# Editing an antibody against a LysR-type helix-turn-helix domain

The target is an HTH lysR-type domain-containing protein from a Clostridiales bacterium, possibly just one domain of it. The site spans short helices and their connecting loops, together with a loop further along the chain.

Target sequence: MELEQLRHFTAAAEAGSFSAAARSLYISHSTICRSVSALEEELGVRLFERSSRDFRLTEAGEALLPQAQSLLDAAEKIKDGMKNARPAN

The binder is an antibody Fv, numbered sequentially along each chain.

Starting design: VH: QVQLQQSGPELVRPGVSVKISCKGSGYTFKRDELHWVKQSHAKSLEWIGVFYTGLDKTNYNQKFKGRATMTVDKSSSTAYMELARLTSEDSAIYYCARIFYGYTDVITGAYWGQGTSVTVSS VL: DIVLTQSPASLAVSLGQRATISCRASESLLDADINFLNWFQQKPGQPPKLLISAASNLESGVPARFIGSGSGTDFSLNIHPVEEDDTAMYFCQQLARNTSTFGGGTKLEIK

This is the structural model for those sequences.
Amino acid sequence: MELEQLRHFTAAAEAGSFSAAARSLYISHSTICRSVSALEEELGVRLFERSSRDFRLTEAGEALLPQAQSLLDAAEKIKDGMKNARPAN
Amino acid sequence: QVQLQQSGPELVRPGVSVKISCKGSGYTFKRDELHWVKQSHAKSLEWIGVFYTGLDKTNYNQKFKGRATMTVDKSSSTAYMELARLTSEDSAIYYCARIFYGYTDVITGAYWGQGTSVTVSS
Amino acid sequence: DIVLTQSPASLAVSLGQRATISCRASESLLDADINFLNWFQQKPGQPPKLLISAASNLESGVPARFIGSGSGTDFSLNIHPVEEDDTAMYFCQQLARNTSTFGGGTKLEIK
């Protein structure tokens, strides 16, 4: 499970479509679709409903979303903290 | 019933700003792809930009970047587009539009506001 | 930006005949299996209305006599048979990148 997969999942969930998320992230539609599909395969669950009418999260997707957001926030805080830990010579 | 209601006509002098509103009803205003489009009297359509309300992110047509500002008030389900430093070439009809997608990422609905006429008088 | 070139700029067609409107993109609009090209109809005094998405997907409530086709860089909208209600401007739009563009439009008139 990669952080980038979680970024793509949360972006799609919040944008309301894969193509909208792709455009907002400046990546291709196929890249975000493959990334989310790989995440679903690894977790063994569907994260989005396969209905043709609506773009919706499954129960698993709804459960994952806040956890994915929290993990991504923590990762950003770690990166920001390390920028301030530059060793002096 | 998805509806987008835009603010009324504007008559303004050159050099001022105009702020157009677009109020949504009949759907959840949380995860919207909201577009703004200009239509000149020559009937050509020009894309201004998009606001992704769920991401709180925007993409602008480079031609309008720095003059157009898109914002959203989610509590009132209202989007805004402000266009600054108006000239006579900005006289046009301005539309907001909402696009809906299905899982296959094919558009399942597209809804447009009625348009807002802006006239910049010399 | 991806440039969309529509042709013809205007077109007059007799009732019951076929109207063909072309849209050519400066870059491919195909990403995997999806062509990110839409067709809109705009009647006088009205906002645009989506007819076709993803090059060929007919929107709900749009008559089957509207047929979108093409892939990559070359697309067409065919209307057959043409009816009086089809008098309008027609636009293609691409949404394949982080910005969007429209074609110049085609005016369809019924003789």

All structures and binding outcomes here come from computer prediction rather than measurement. Each step is compared with the parent sequence, meaning the best design so far.

## Step 1

What happens with arginine in place of heavy-chain Lys57 and asparagine in place of light-chain Asp31? The pair underperforms in silico. In the parent sequence, Lys57 only grazes target Ser24 and Leu25, while Asp31 hydrogen-bonds to Ser30 and the backbone of His29 and Ser30. Removing that carboxylate may be costly, but the variant has no reliable pose, and neither edit can be blamed individually.

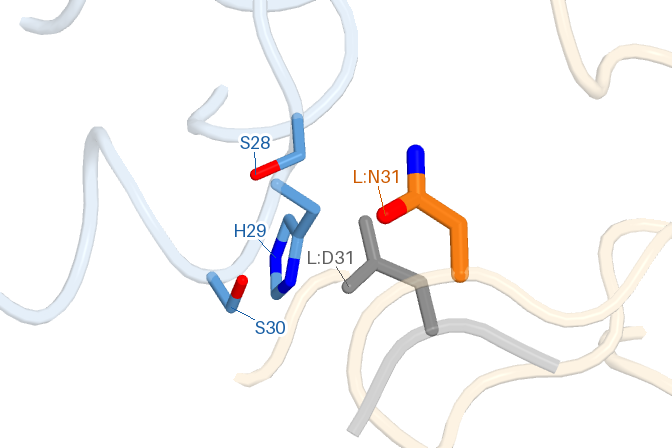
Asparagine (orange) in place of light-chain Asp31 (gray), with target Ser28, His29 and Ser30 in blue. Throughout, dashed lines are the polar contacts of just the one model drawn; a bond that most other predictions lack is treated as absent in the text.

## Step 2

How does the design respond to threonine in place of heavy-chain Tyr101 and proline in place of light-chain Thr99? The modelled interface improves greatly, and both edits enter the parent sequence.

Tyr101 rests on target Ser17 and hydrogen-bonds to Arg23; the smaller threonine hydrogen-bonds to Ser17 instead. Position 99 makes no lasting target contact either way. Elsewhere in the heavy chain, Arg31 gains contact with target Gly16 and Lys57 with Ser24, while Asn59, Tyr103 and Thr108 each give up an interaction. A compact side chain may seat the loop better, though this step cannot separate the edits.

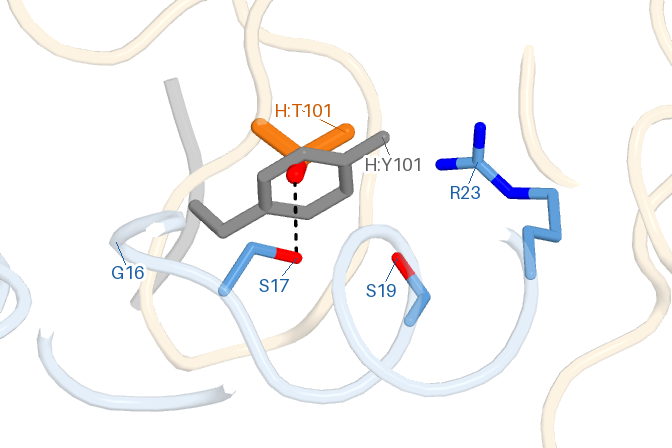
Threonine in place of heavy-chain Tyr101, near target Ser17 and Arg23.

## Step 3

What does tyrosine in place of light-chain Leu95 do? It underperforms in silico and is dropped. Leucine packs against target Arg23 and also hydrogen-bonds to it through its own backbone. Tyrosine keeps only the bond, suggesting that its rigid ring fits the arginine less well.

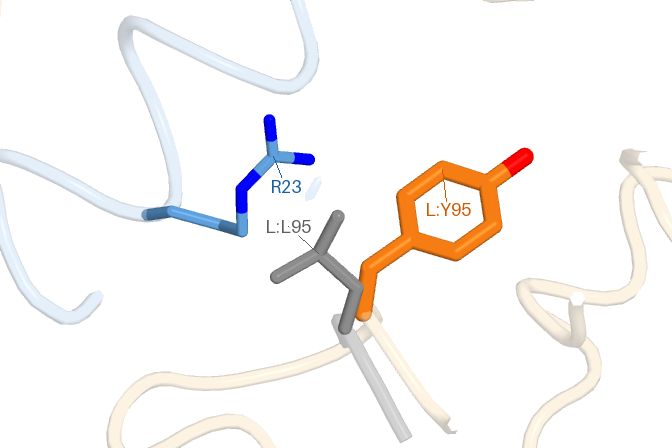
Tyrosine in place of light-chain Leu95, beside target Arg23.

## Step 4

What follows from tyrosine in place of heavy-chain Thr101 with aspartate in place of light-chain Ala32? The modelled interface deteriorates, so the parent sequence stands. Tyrosine regains its old contacts with target Ser17 and Arg23 but loses threonine's bond to Ser17. Aspartate bonds to His29, which alanine only brushes, and packs against His29 and Ser30. Meanwhile, heavy-chain Asp105 loses its packing on His29. This step alone cannot assign the cost.

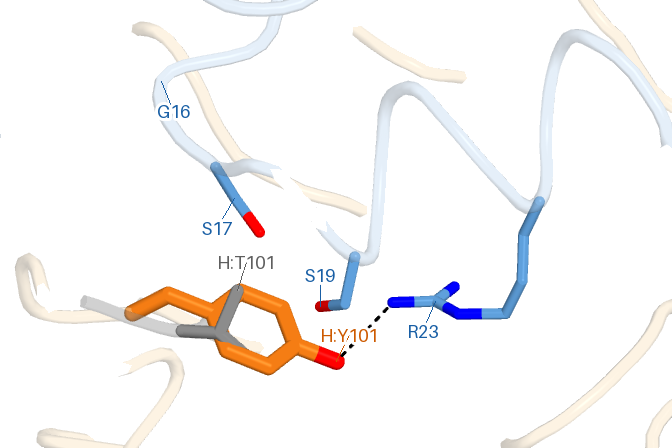
Tyrosine in place of heavy-chain Thr101, near target Ser17 and Arg23.

## Step 5

How does threonine in place of light-chain Leu95 fare? It underperforms by a wide margin in silico. Leucine's packing and backbone bond to target Arg23 dwindle to a faint touch, and heavy-chain Asp105 loses its hold on Phe18. Threonine is probably too short and polar to support the arginine's hydrocarbon stem.

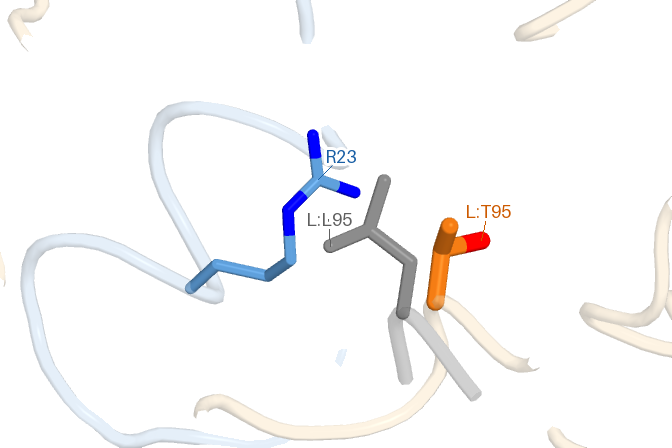
Threonine in place of light-chain Leu95, beside target Arg23.

## Step 6

What is the effect of asparagine in place of heavy-chain Lys57? The modelled interface holds about level, and the parent sequence is retained. Lysine lies against target Ser24 and bonds to its backbone, whereas asparagine makes no persistent contact. Those lysine contacts apparently contribute little.

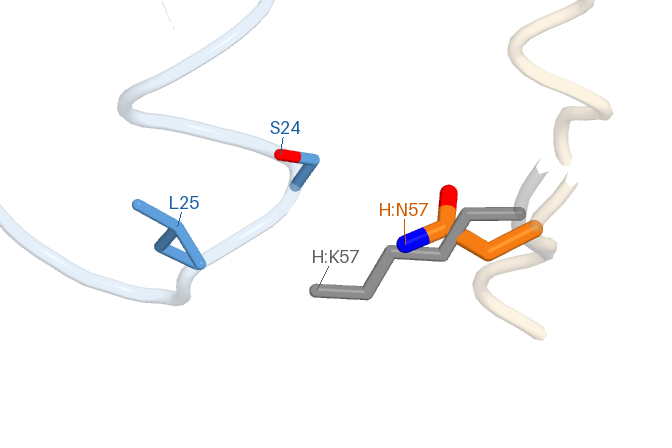
Asparagine in place of heavy-chain Lys57, with target Ser24 and Leu25.

## Step 7

What comes of proline in place of light-chain Leu95? The modelled interface deteriorates sharply. The backbone bond to target Arg23 survives, but the packing disappears, as does that of heavy-chain Asp105 on His29. As with tyrosine, the bond alone seems insufficient, and proline may also constrain the loop.

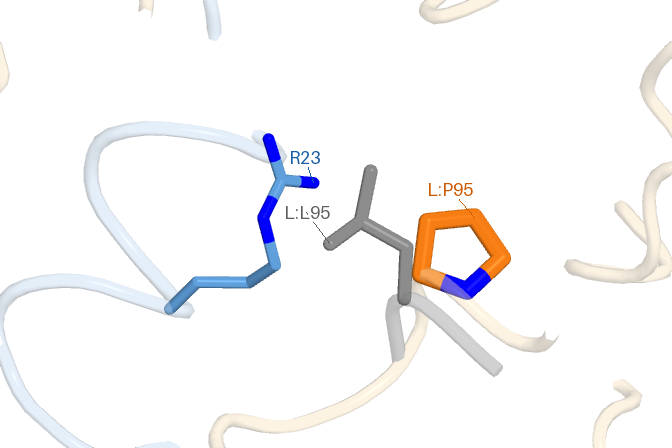
Proline in place of light-chain Leu95, beside target Arg23.

## Step 8

How do isoleucine in place of heavy-chain Leu34 and tyrosine in place of heavy-chain Thr101 perform together? In silico, they heavily underperform the parent sequence. Neither residue at position 34 steadily contacts the target. Tyrosine again trades the Ser17 bond for packing there and a bond to Arg23. Heavy-chain Tyr103 gains contacts with target Phe48 and Arg53, and light-chain Ala32 with Ser30, so added contacts need not mean a better design. Tyr101 is suspect, but isoleucine could share the blame.

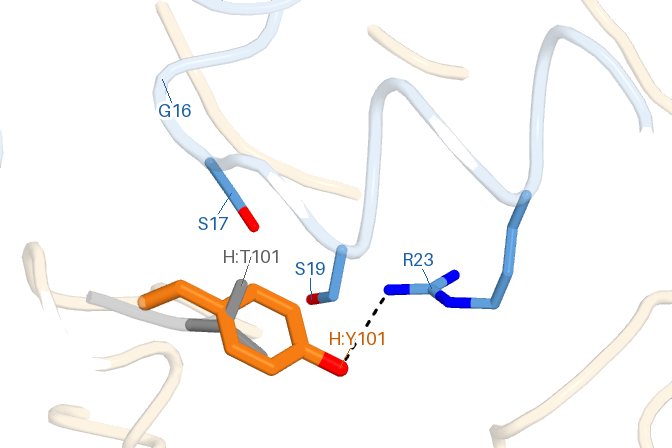
Tyrosine in place of heavy-chain Thr101, with target Gly16, Ser17, Ser19 and Arg23.

## Step 9

What does alanine in place of heavy-chain Tyr52 bring? The modelled interface deteriorates severely. Tyrosine's ring covers target Ala20 and Ser24, while alanine scarcely reaches Ser24. Despite some gains elsewhere, light-chain Leu95 loses its bond to Arg23, and heavy-chain Lys57 its bond to Ser24. The ring probably steadies neighbouring contacts as well as making its own.

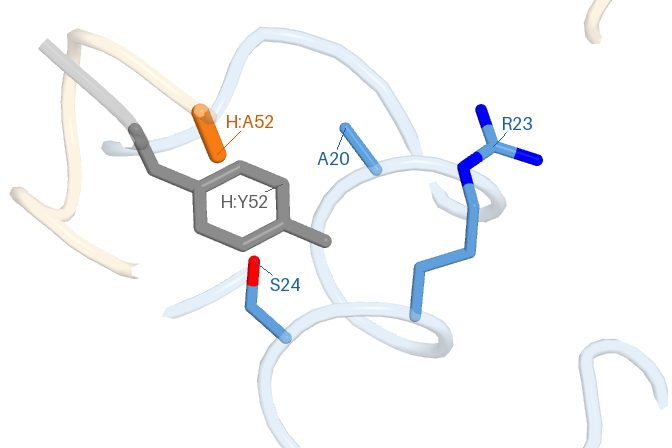
Alanine in place of heavy-chain Tyr52, with target Ala20, Arg23 and Ser24.

## Step 10

And valine in place of heavy-chain Tyr52? This variant greatly underperforms in silico. Valine packs against target Ala15 and Ala20 but misses Ser24, and heavy-chain Asp105 loses interactions with Phe18 and His29. Hydrophobicity without the ring's reach appears inadequate.

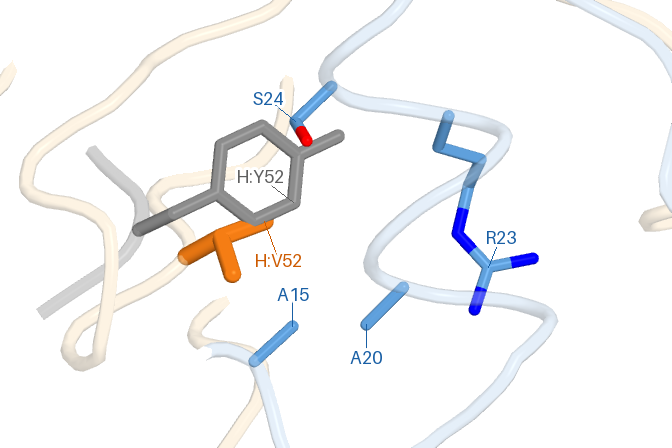
Valine in place of heavy-chain Tyr52, with target Ala15, Ala20, Arg23 and Ser24.

## Step 11

What happens with lysine in place of heavy-chain Gly54? The modelled interface deteriorates steeply. Glycine hardly meets target Glu14; lysine packs against it, but forms no salt bridge despite their opposite charges. The contacts do not explain the decline, which may reflect a loop shape that favors glycine.

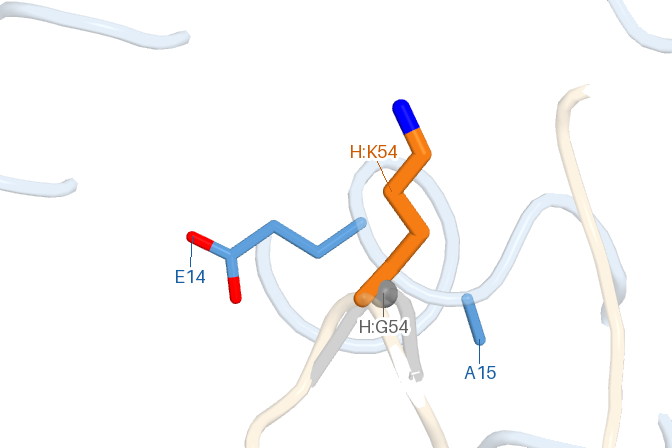
Lysine in place of heavy-chain Gly54, near target Glu14 and Ala15.

## Step 12

How does aspartate in place of light-chain Ala32 fare alone? It outperforms the parent sequence in silico and is carried forward. Alanine's glancing contact becomes a hydrogen bond to target His29 and packing against His29 and Ser30. A carboxylate plausibly suits these polar side chains, both able to donate hydrogen bonds.

Step 4 differs from this design only by having tyrosine at heavy-chain position 101. That comparison points to tyrosine as the liability there, and supports threonine's contribution in step 2.

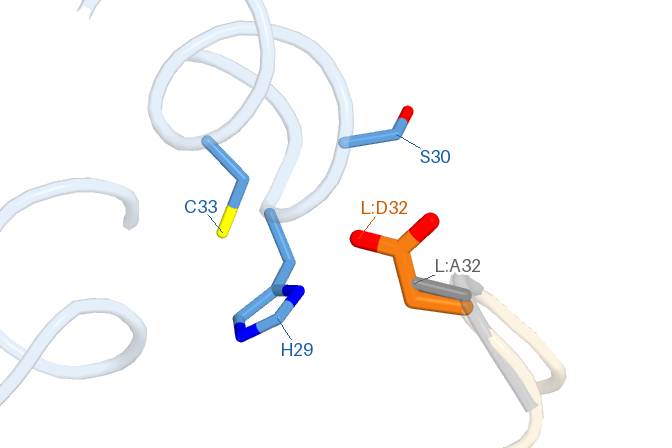
Aspartate in place of light-chain Ala32, with target His29, Ser30 and Cys33.

## Step 13

What results from serine in place of heavy-chain Tyr52? The design underperforms badly in silico. No dependable pose emerges, so serine's contacts are unknown. Losing the ring over target Ala20 and Ser24 is the likely cause, consistent with the alanine and valine results.

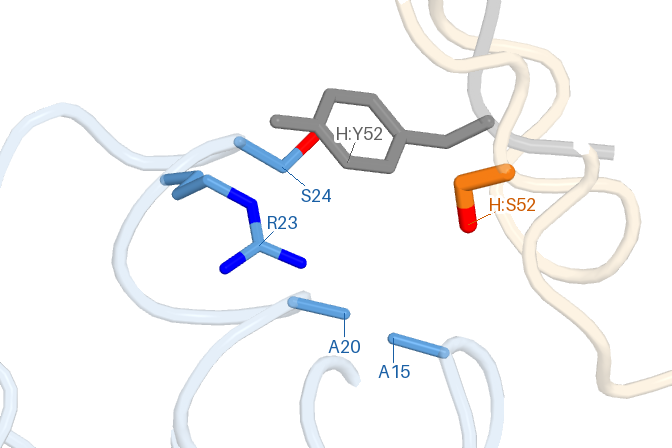
Serine in place of heavy-chain Tyr52, with target Ala15, Ala20, Arg23 and Ser24.

## Step 14

With light-chain Asp32 now present, what does tyrosine in place of light-chain Leu95 do? The modelled interface deteriorates, as in step 3. The backbone bond to target Arg23 remains without the packing. Heavy-chain Tyr103 gains a bond to Arg50, but light-chain Asn98 loses contact with Tyr26. Leucine is preferred in both backgrounds.

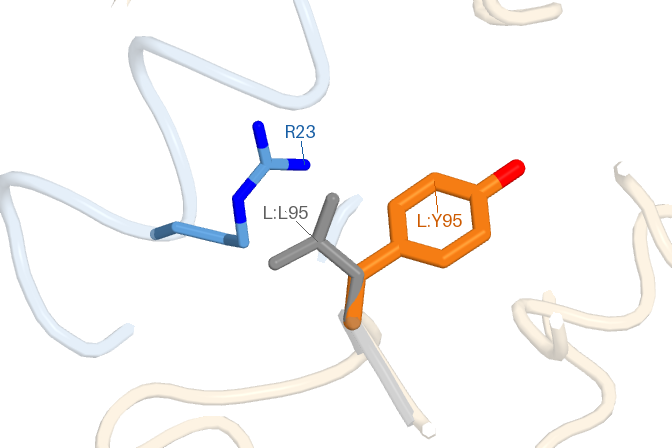
Tyrosine in place of light-chain Leu95, next to target Arg23.

## Step 15

What is the effect of threonine in place of heavy-chain Tyr103? The modelled interface improves, and the edit joins the parent sequence. Tyrosine packs against target Phe18, Arg50 and Phe55, whereas threonine hydrogen-bonds to the backbone of Arg53, Asp54 and Phe55. Heavy-chain Arg31 also gains a bond to the Phe55 backbone. A short hydroxyl-bearing side chain may let this target loop approach closely enough to offer its free backbone groups.

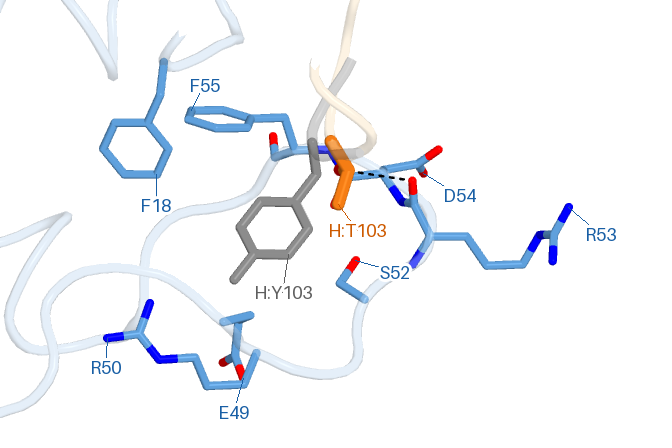
Threonine in place of heavy-chain Tyr103, with target Phe18, Arg50, Arg53, Asp54 and Phe55.

## Step 16

How does the design respond to threonine in place of heavy-chain Glu33? It underperforms drastically in silico. Glutamate packs against target Ala20 and forms a salt bridge with Arg23; threonine merely skims Ala15 and Ala20. The pose shifts, and heavy-chain Arg31 loses contacts with Ala13, Ala15 and Gly16. The salt bridge therefore seems to help orient the whole antibody.

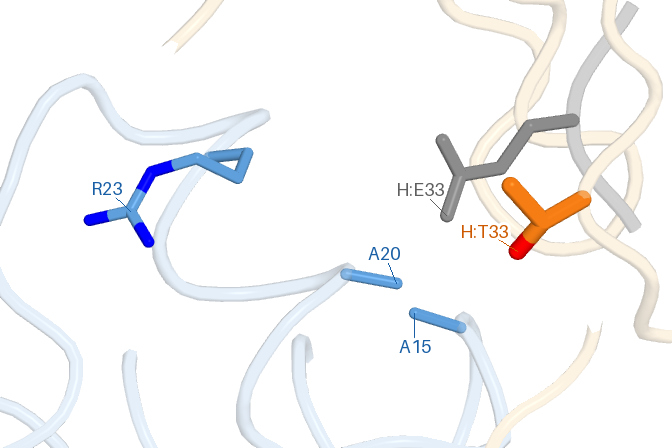
Threonine in place of heavy-chain Glu33, with target Ala15, Ala20 and Arg23.

## Step 17

What follows from aspartate in place of heavy-chain Gly54? The modelled interface deteriorates dramatically, with no trustworthy pose to inspect. Repulsion from target Glu14, which glycine just touches, is conceivable. However, positively charged lysine also does poorly, so limited room or a need for glycine's flexibility better fits both results.

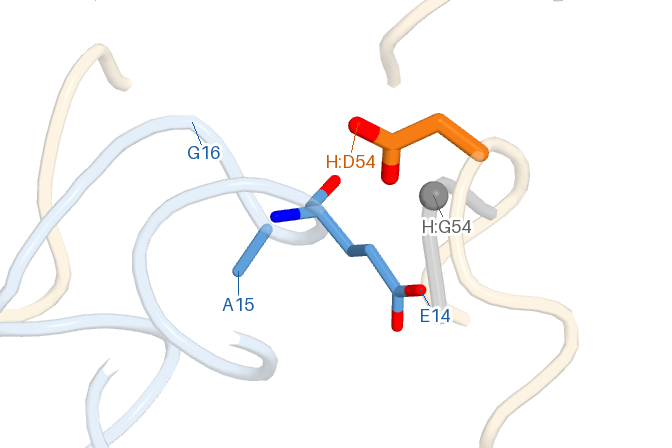
Aspartate in place of heavy-chain Gly54, laid onto the earlier design's pose near target Glu14, Ala15 and Gly16.

## What the predictions favor

The best design comes from step 15 and carries heavy-chain Thr101 and Thr103 with light-chain Asp32 and Pro99. It far outperforms the starting design in silico, and its interface is predicted with confidence.

Final design: VH: QVQLQQSGPELVRPGVSVKISCKGSGYTFKRDELHWVKQSHAKSLEWIGVFYTGLDKTNYNQKFKGRATMTVDKSSSTAYMELARLTSEDSAIYYCARIFTGTTDVITGAYWGQGTSVTVSS VL: DIVLTQSPASLAVSLGQRATISCRASESLLDDDINFLNWFQQKPGQPPKLLISAASNLESGVPARFIGSGSGTDFSLNIHPVEEDDTAMYFCQQLARNPSTFGGGTKLEIK

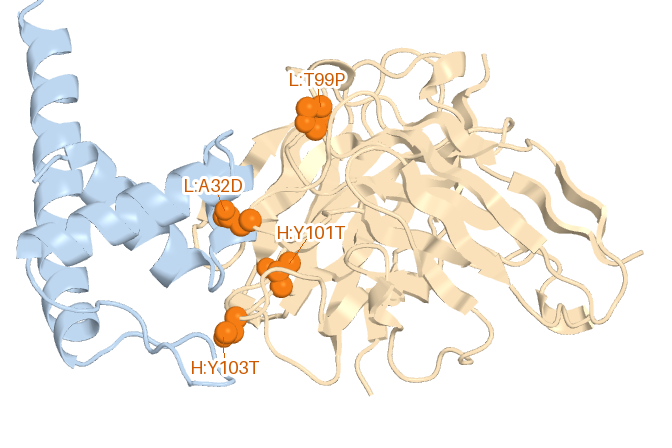
The final complex, with the target pale blue, the binder pale orange and side chains that differ from the start as orange spheres.

The predictions favor holding target Arg23 with both a salt bridge, from heavy-chain Glu33, and aliphatic packing, from light-chain Leu95. They favor the broad ring of heavy-chain Tyr52 over target Ala20 and Ser24. In the third heavy-chain binding loop, small hydroxyl-bearing residues are preferred: Thr101 for target Ser17, and Thr103 for the backbone from Arg53 to Phe55.

Target His29 and Ser30 suit a carboxylate at light-chain position 32, alongside light-chain Asp31. Heavy-chain Asp105 holds target Phe18, Ser19 and His29, while heavy-chain Arg31 and Leu55 cover the patch around Glu14, though none of these is edited. Heavy-chain Lys57 appears dispensable, and the role of light-chain Pro99 is unresolved.

The predictions argue against shrinking heavy-chain Tyr52 or Glu33, putting charged side chains in place of heavy-chain Gly54, restoring tyrosine at heavy-chain positions 101 or 103, and exchanging light-chain Leu95 for tyrosine, threonine or proline.